# Minibinder variants against an SCP2 domain-containing protein

The target was an SCP2 domain-containing protein from Noviherbaspirillum cavernae.

Target sequence: MASRHTEGNMDQDTIALQQWIQAQTGIKRNAPGLAGIAGRLLLQVNGMQVAVMQIDDGFLELTNDSSDADAVSNFLDVVSIVDFLTGTLNPAVAMLQGKMDANGDLYFTVKTLFGLQVGQPFDPVEFMRENGDA

Starting binder: MDLWKFVLKVFFGMDVSREEAKRFLAPARDDGFDEFLRENAVPPERADAILRRLGLDPDDPAIRRRFGKFHRDLIRVARRDARGQ

The two are predicted to dock like this:
């Protein structure tokens, strides 16, 4: 129940995540584990679209443009997607616990989800959720 | 990350070179890939060990069901990854 996205506190956490993602538009990050990978991964929280990760041969960018995604990764809640992006949630564990469900191009999905753990392209300090705990 | 290396080590206990992985994962049975997966199913005791190493409860039926699909999906990806697709 607490993992289902509903109104209230879940909206506050999701809004903070969406605002953070909007601020990332145009910032390309090194993602060395994604060399040789190109495509677009749609990120969702409890079915709600929050970002597209555009990947281009070892570089990635988060955008709000949702068109033409090659695969979809739907996370149970904001905590799960933040833990994944910051490298504290192993994608194998996330899938096996049901915290993340993946659809679309299987090879692209698995290479991307596991490749993101290499070199941790997202800094945990960037994801500090000061208001999410209030 | 070399997915073929992770999959072979974790699911098959194999610490091998990429060339050895290619031979193991890509026999001359591409049309028999589903049979390869059935013949190389993870034994229950190894599945238990993998799940416990990941900090997961192997007695949870939902986790057990997801493990089967997860294993098959990762082998398919590892086969392609080892070939350098």
């Amino acid at each position: 129940m607490a993992s289902r996205h509903t109104e209230g506190n879940m909206d506050q956490d999701t809004i903070a995540l969406q605002q953070w993602i909007q601020a990332q538009t145009g910032i390309k990050r090194n993602a060395p584990g994604l060399a040789g990978i190109a495509g677009r991964l749609l990120l969702q929280v409890n079915g709600m679209q929050v970002a597209v990760m555009q990947i281009d041969d070892g570089f990635l960018e988060l955008t709000n443009d949702s068109s033409d995604a090659d695969a979809v990764s739907n996370f149970l809640d904001v905590v799960s997607i933040v833990d994944f992006l910051t490298g504290t949630l192993n994608p194998a564990v996330a899938m096996l616990q049901g915290k993340m469900d993946a659809n679309g191009d299987l090879y692209f999905t698995v290479k991307t989800l596991f490749g993101l753990q290499v070199g941790q392209p997202f800094d945990p300090v960037e994801f500090m959720r000061e208001n999410g705990d209030a | 990350m070399d997915l073929w290396k992770f999959v072979l080590k974790v699911f098959f206990g194999m610490d091998v070179s990429r060339e050895e992985a290619k031979r193991f994962l890509a026999p001359a049975r591409d049309d028999g890939f589903d049979e390869f997966l059935r013949e190389n199913a993870v034994p229950p005791e190894r599945a238990d060990a993998i799940l416990r190493r990941l900090g997961l409860d192997p007695d949870d039926p939902a986790i057990r069901r997801r493990f089967g699909k997860f294993h098959r999906d990762l082998i398919r990806v590892a086969r392609r990854d080892a070939r350098g697709q």

All structures and binding outcomes here were computed, and none was checked by experiment.

## The binder's N-terminus and helices 4 and 5

The first variant changed the binder with Met1→Gln, Ala21→Ile, Arg80→Lys and Asp81→Glu, and predicted affinity fell sharply. In the starting design's helix 5, Arg80 lay against target Tyr107 and Asp81 formed a salt bridge with target Lys111. Met1 only grazed the target, and Ala21 made no lasting contact. The variant could not be placed reliably, so the contacts did not explain why two conservative swaps and two peripheral changes cost so much.

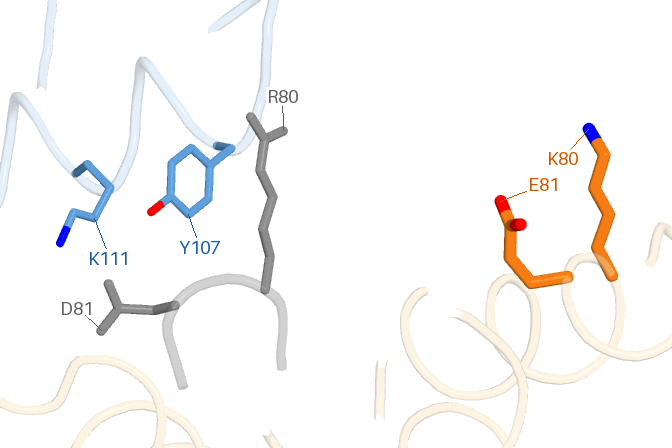
Asp81→Glu and Arg80→Lys overlaid on the earlier pose near Tyr107 and Lys111, with old side chains gray, new ones orange and target residues blue. Dashes in these pictures mark polar contacts in a single prediction; the description keeps to bonds found in a majority of the models.

With Met1→Glu, Leu3→Phe, Ile63→Thr and Val77→Ser, predicted binding was much weaker, and no dependable complex emerged. Binder Leu3, in helix 1, had touched target Val110 and Phe114, while binder Val77 sat against target Leu106, Tyr107 and Val110. A small polar serine would cover that nonpolar patch poorly, one possible cause among the four changes.

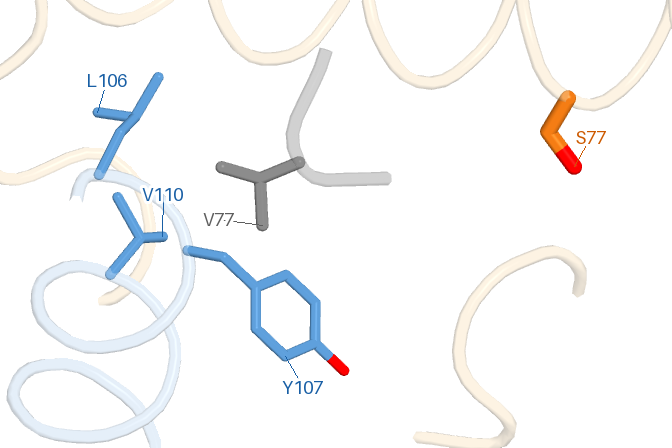
Val77→Ser overlaid on the earlier pose beside target Leu106, Tyr107 and Val110.

Leu3→Ile, Leu51→Ala, Leu54→Phe and Leu74→Glu together were expected to hurt badly. The binding mode became uncertain. In the binder's helix 4, Leu54 had met target Val93 and Leu51 had brushed target Leu96. Binder Leu74 had rested on target Val110 and Phe114, where burying a glutamate's charge would probably be costly.

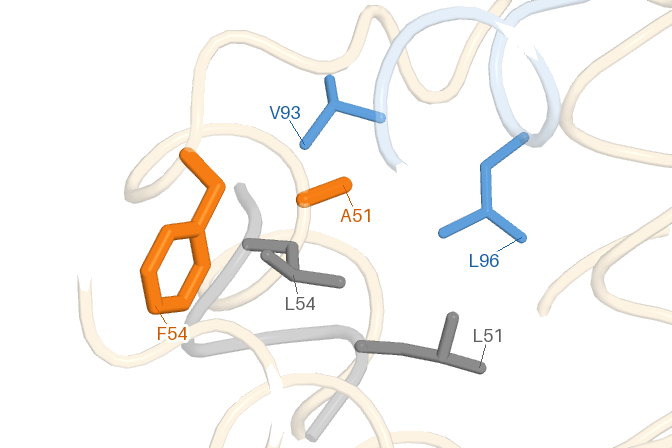
Leu54→Phe and Leu51→Ala with target Val93 and Leu96.

Combining Asp2→Glu, Leu3→Ile, Phe70→Leu and Asp81→Glu raised predicted affinity, and this variant became the running best. Binder Ile3 kept target Val110 and Phe114 as partners, and binder Leu70, like the phenylalanine before it, nestled against target Ala92, Met95 and Leu96. The longer Glu81 preserved the salt bridge to target Lys111 and also reached target Tyr107, while position 2 stayed out of contact. Elsewhere, the backbone of binder Met1 gained a hydrogen bond to target Lys111, and binder Arg76 met target Leu106.

No single change could take the credit. Leu3→Ile and Asp81→Glu had each appeared in a much poorer variant, showing that a group's result need not apply to every member.

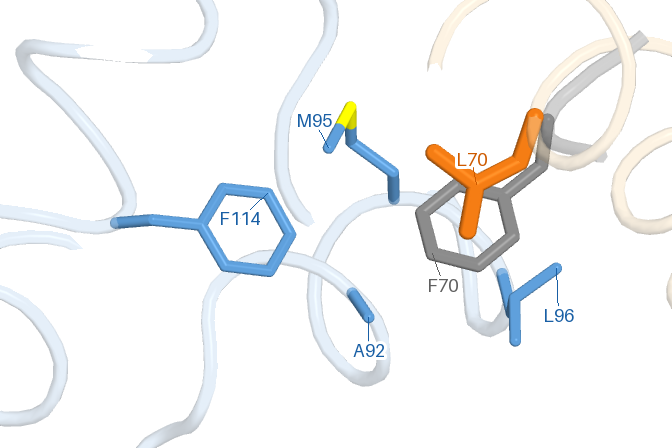
Phe70→Leu among target Ala92, Met95, Leu96 and Phe114.

## Around target Leu96 and Phe114

Computed binding dropped steeply when the running best received Leu56→Ala, Arg66→Lys, Arg76→Asp and Glu81→Pro. No trustworthy pose was found. Binder Leu56, in a loop, had covered target Leu96 and Gln97, and binder Arg66 had hydrogen-bonded to the Leu96 backbone. Alanine offers less surface, and lysine has fewer hydrogen-bond donors than arginine. Proline at 81 could not form the salt bridge and may also have distorted helix 5.

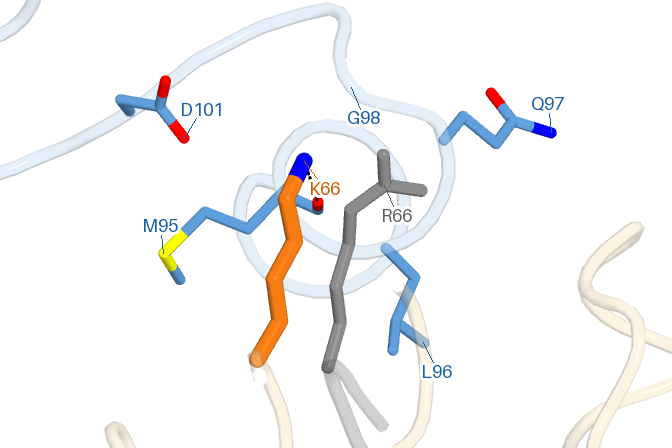
Arg66→Lys beside target Met95, Leu96, Gln97, Gly98 and Asp101.

The next variant carried Met1→Phe, Leu54→His, Leu56→Ala and Phe67→Arg, and its predicted binding was far weaker. Binder Met1 had lain on target Phe114, and the other three residues had formed a nonpolar cover over target Val93 and Leu96. Making that cover smaller and more polar plausibly contributed, though the model settled on no clear arrangement to confirm it.

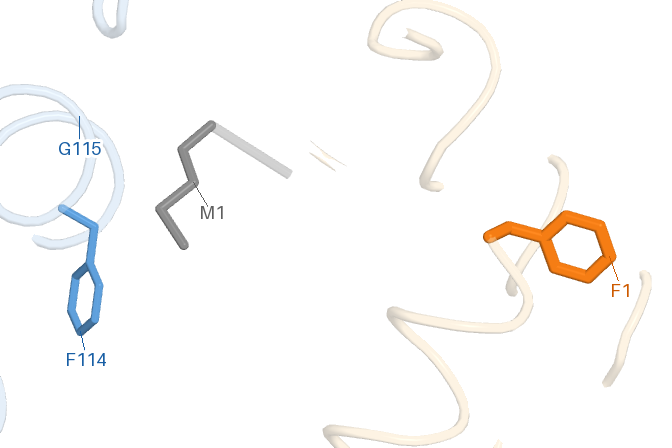
Met1→Phe overlaid on the earlier pose near target Phe114 and Gly115.

For Ile3→Met, Leu54→Ala, Ile63→Arg and Leu74→Ile, predicted affinity fell a long way. Binder Met3 kept the old partners, and Ala54 still touched target Val93, adding a backbone hydrogen bond to target Gln97. Binder Arg63 took over the hydrogen bond to the target Leu96 backbone from Arg66, which turned to the target's Met95 backbone and Asp101. Meanwhile, binder Ile74 kept target Phe114 but lost Val110, and binder Glu81 lost target Tyr107. The new polar bonds apparently did not compensate for the altered packing, although the contacts hardly explained so large a drop.

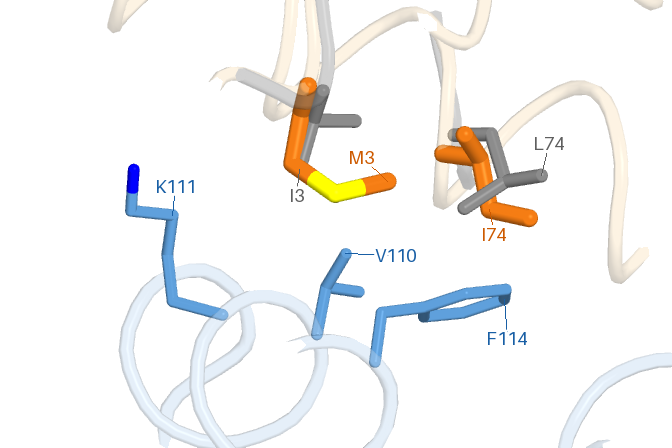
Ile3→Met and Leu74→Ile with target Val110, Lys111 and Phe114.

## Helices 1 and 5 along target Leu106 to Phe114

Ile3→Phe, Met14→Ala, Asp57→Lys and Pro61→Glu sent computed binding far down, leaving the pose unresolved. Of these binder residues, only Ile3 had steadily touched the target, at Val110 and Phe114. Both variants with phenylalanine there fared poorly, suggesting that the ring was too bulky. The other changes could equally have acted through the binder's own fold.

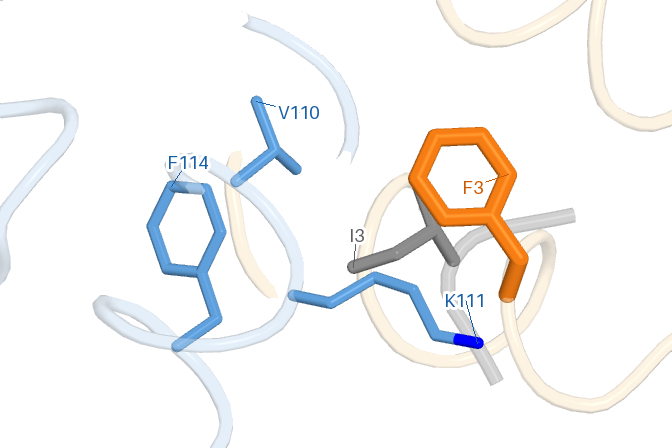
Ile3→Phe beside target Val110, Lys111 and Phe114.

A variant with Ile3→Val, Val77→Asn, Arg80→Glu and Glu81→Leu was expected to bind much more weakly. The binder shifted, and neither Val3 nor Glu80 held a steady contact. Binder Asn77 hydrogen-bonded to the backbone of target Leu106 and Tyr107 but gave up Val110. Binder Leu81 still touched target Tyr107 but had no charge to pair with Lys111. Binder Met1 also lost target Lys111 and Phe114, and binder Leu70 left target Leu96. Once again, added hydrogen bonds seemed a poor trade for packing.

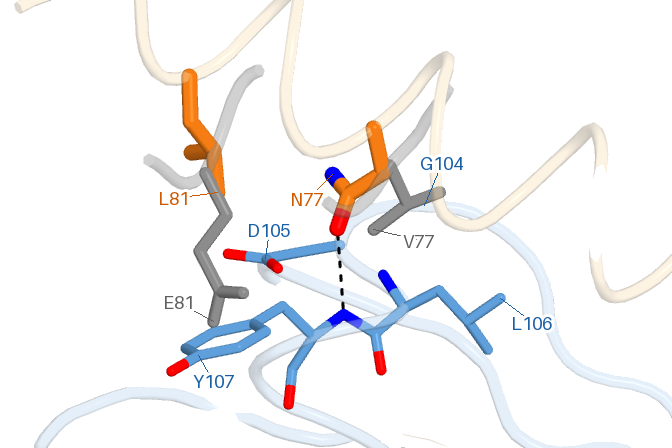
Val77→Asn and Glu81→Leu near target Gly104, Asp105, Leu106 and Tyr107, with the old binder overlaid on the new pose.

Predicted affinity fell heavily with Ile3→Val, Arg66→Ile, Arg80→Glu and Glu81→Arg. There was no credible complex to inspect, but the chemistry suggested two problems. Isoleucine at binder position 66 has no side-chain donor for the target Leu96 backbone, and arginine at 81 would put a positive charge next to target Lys111.

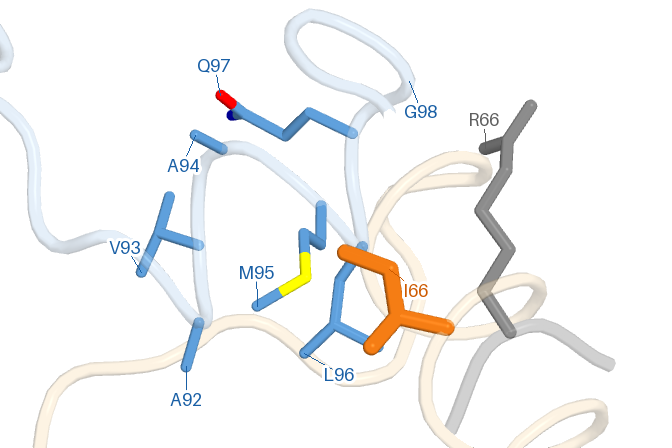
Arg66→Ile overlaid on the earlier pose along target Ala92 to Gly98.

Four changes within helix 5, Leu70→Gly, Asp73→Glu, Arg76→Lys and Glu81→His, made predicted binding much weaker. The binder's placement became unreliable. Glycine would remove the side chain lying on target Ala92, Met95 and Leu96, and it tends to loosen helices. Histidine could not supply the negative charge opposite target Lys111. The swaps at binder positions 73 and 76, both facing target Leu106, were chemically milder.

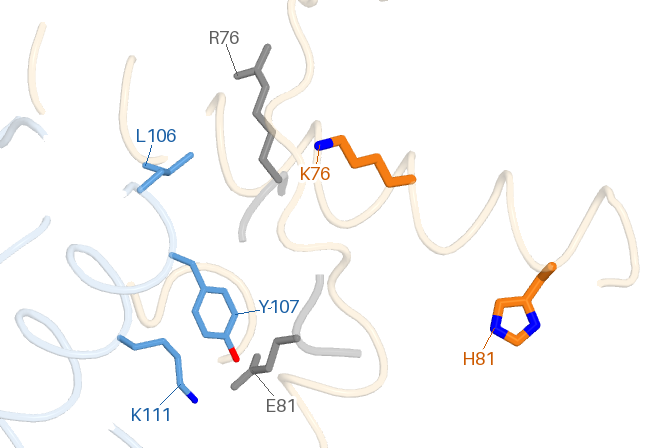
Glu81→His and Arg76→Lys overlaid on the earlier pose near target Leu106, Tyr107 and Lys111.

Asp60→Asn, Leu70→Phe, Val77→Ser and Arg80→Lys were expected to hurt severely. This variant also lacked a well-defined pose. Binder Asp60 had been out of contact, and phenylalanine at 70 had fitted the starting complex. Suspicion therefore fell more on the changes at 77 and 80, both facing target Tyr107 and both seen in earlier poor variants, though neither was isolated.

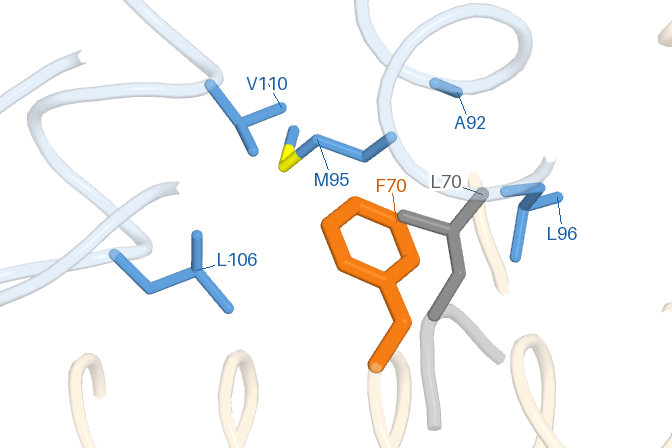
Leu70→Phe with target Ala92, Met95, Leu96, Leu106 and Val110.

## The flanks of the interface

Computed binding went down with Leu56→Ile, Ile63→Val, Arg76→Ser and Arg80→Met. Binder Ile56 kept target Leu96 but exchanged Gln97 for Val93, and Val63 only skimmed Leu96, as its predecessor had. The short Ser76 scarcely reached target Leu106, whereas Met80 still lay against target Tyr107. Retaining most of the nonpolar contacts may explain why this decline was milder than the earlier ones.

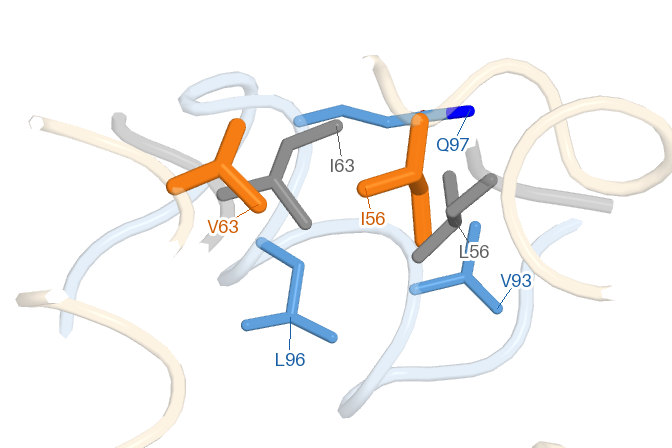
Leu56→Ile and Ile63→Val beside target Val93, Leu96 and Gln97.

With Lys5→Arg, Lys9→Leu, Gly32→Ser and Lys69→Glu, predicted binding was stronger, and the variant became the running best. None of these binder positions had made steady contact before. The pose shifted, and in helix 1 Leu9 settled on target Pro124 and Met128 while Arg5 grazed target Val125. Ser32 and Glu69 remained out of contact.

Binder Phe6 gained target Pro124, and binder Val10 gained target Phe122 and Pro124. In exchange, binder Met1 lost target Lys111 and Phe114, and binder Leu74 lost target Val110. Replacing a charged lysine with leucine plausibly let helix 1 engage this additional hydrophobic patch, but that change was never tested alone.

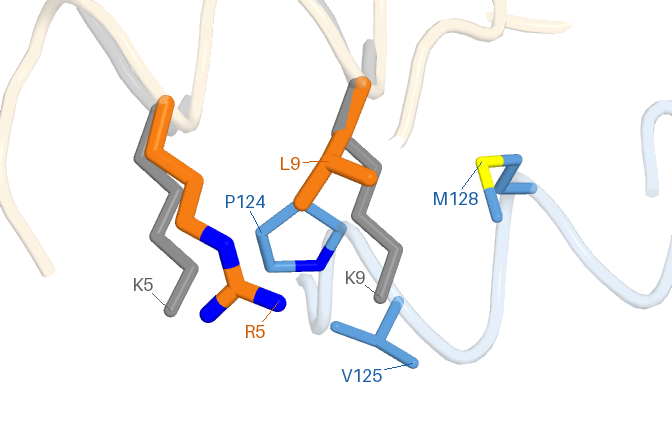
Lys9→Leu and Lys5→Arg near target Pro124, Val125 and Met128, with the old binder overlaid on the new pose.

On that background, Leu54→Lys, Ile63→Gly, Val77→Ala and Arg80→Gln brought a large fall in predicted affinity. No convincing pose remained. Binder Leu54 had spanned target Val93 and Phe122, an unfavorable setting for a charge. Alanine at 77 would fill less of the space among target Leu106, Tyr107, Val110 and Lys111, and glycine at 63 may have destabilized helix 5.

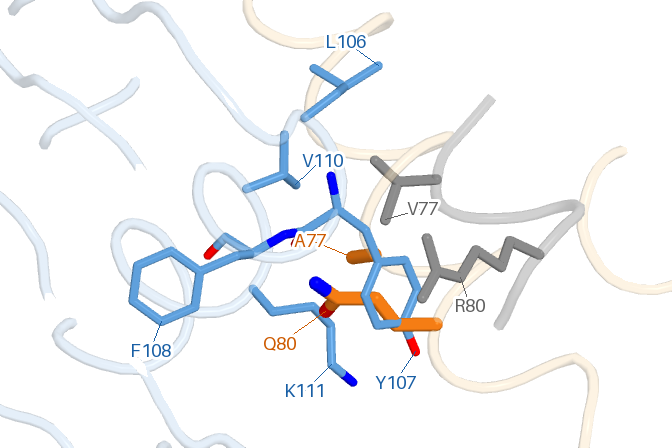
Val77→Ala and Arg80→Gln overlaid on the earlier pose near target Leu106, Tyr107, Val110 and Lys111.

Val10→Ser, Arg53→Asn, Ile63→Trp and Asp73→Tyr drove computed binding down sharply, with no reliable placement of the binder. Binder Val10 had contacted target Phe122, Pro124 and Phe127. Binder Arg53 had lain against both phenylalanines while forming salt bridges with target Glu126 and Glu130. Serine and asparagine would probably give up much of this, and the large rings at 63 and 73 may have added crowding.

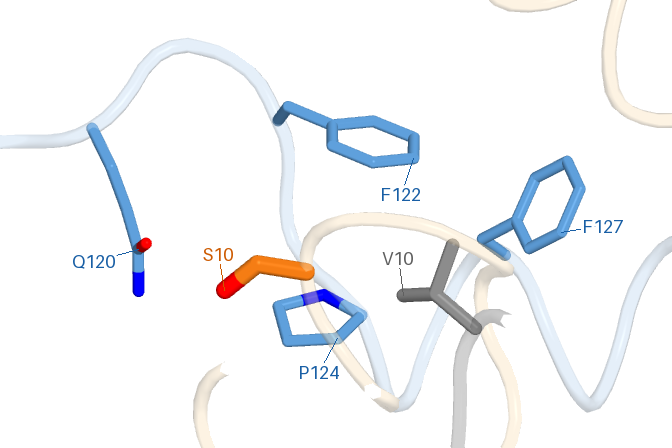
Val10→Ser overlaid on the earlier pose beside target Gln120, Phe122, Pro124 and Phe127.

## The whole interface

The best design overall carried Asp2→Glu, Leu3→Ile, Phe70→Leu and Asp81→Glu, followed by Lys5→Arg, Lys9→Leu, Gly32→Ser and Lys69→Glu. Its predicted binding was much stronger than that of the starting binder, and its interface was modelled with confidence.

Final binder: MEIWRFVLLVFFGMDVSREEAKRFLAPARDDSFDEFLRENAVPPERADAILRRLGLDPDDPAIRRRFGELHRDLIRVARREARGQ

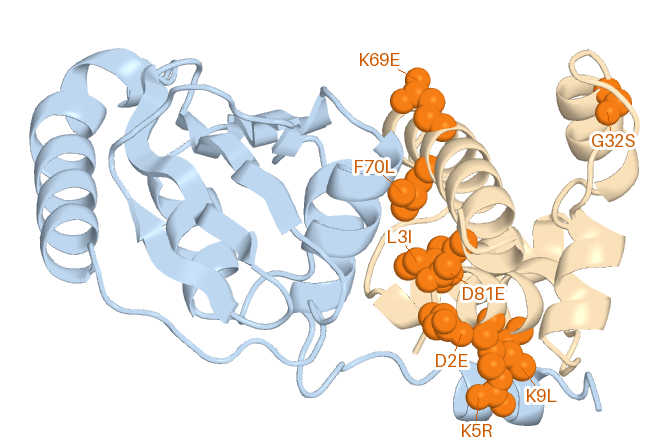
The final complex, with the target pale blue, the binder pale orange and side chains that differ from the start as orange spheres.

The predictions favored a broad hydrophobic interface with charged pairs at its edges. Medium-sized aliphatic side chains suited its center: binder Leu54, Leu56 and Leu70 over target Ala92 to Gln97, and binder Ile3, Leu74 and Val77 over target Leu106 to Phe114. Binder Phe6, Leu9 and Val10 extended the nonpolar cover across target Phe122, Pro124, Phe127 and Met128.

Around these, the models favored an acidic binder residue at 81 opposite target Lys111, and long side chains at 76 and 80 against target Leu106 and Tyr107. Binder Arg66 supplied a donor to the target Leu96 backbone, while binder Arg46 and Arg53 paired with the target's acidic Glu126, Glu130 and Asp133.

Since every variant combined several changes, the cautions apply as tendencies. The predictions argued against small or polar residues at binder positions 10, 54, 56, 70 and 77, a charge at 74, phenylalanine or valine at 3, replacing the arginines at 66 and 80, and losing the negative charge at 81.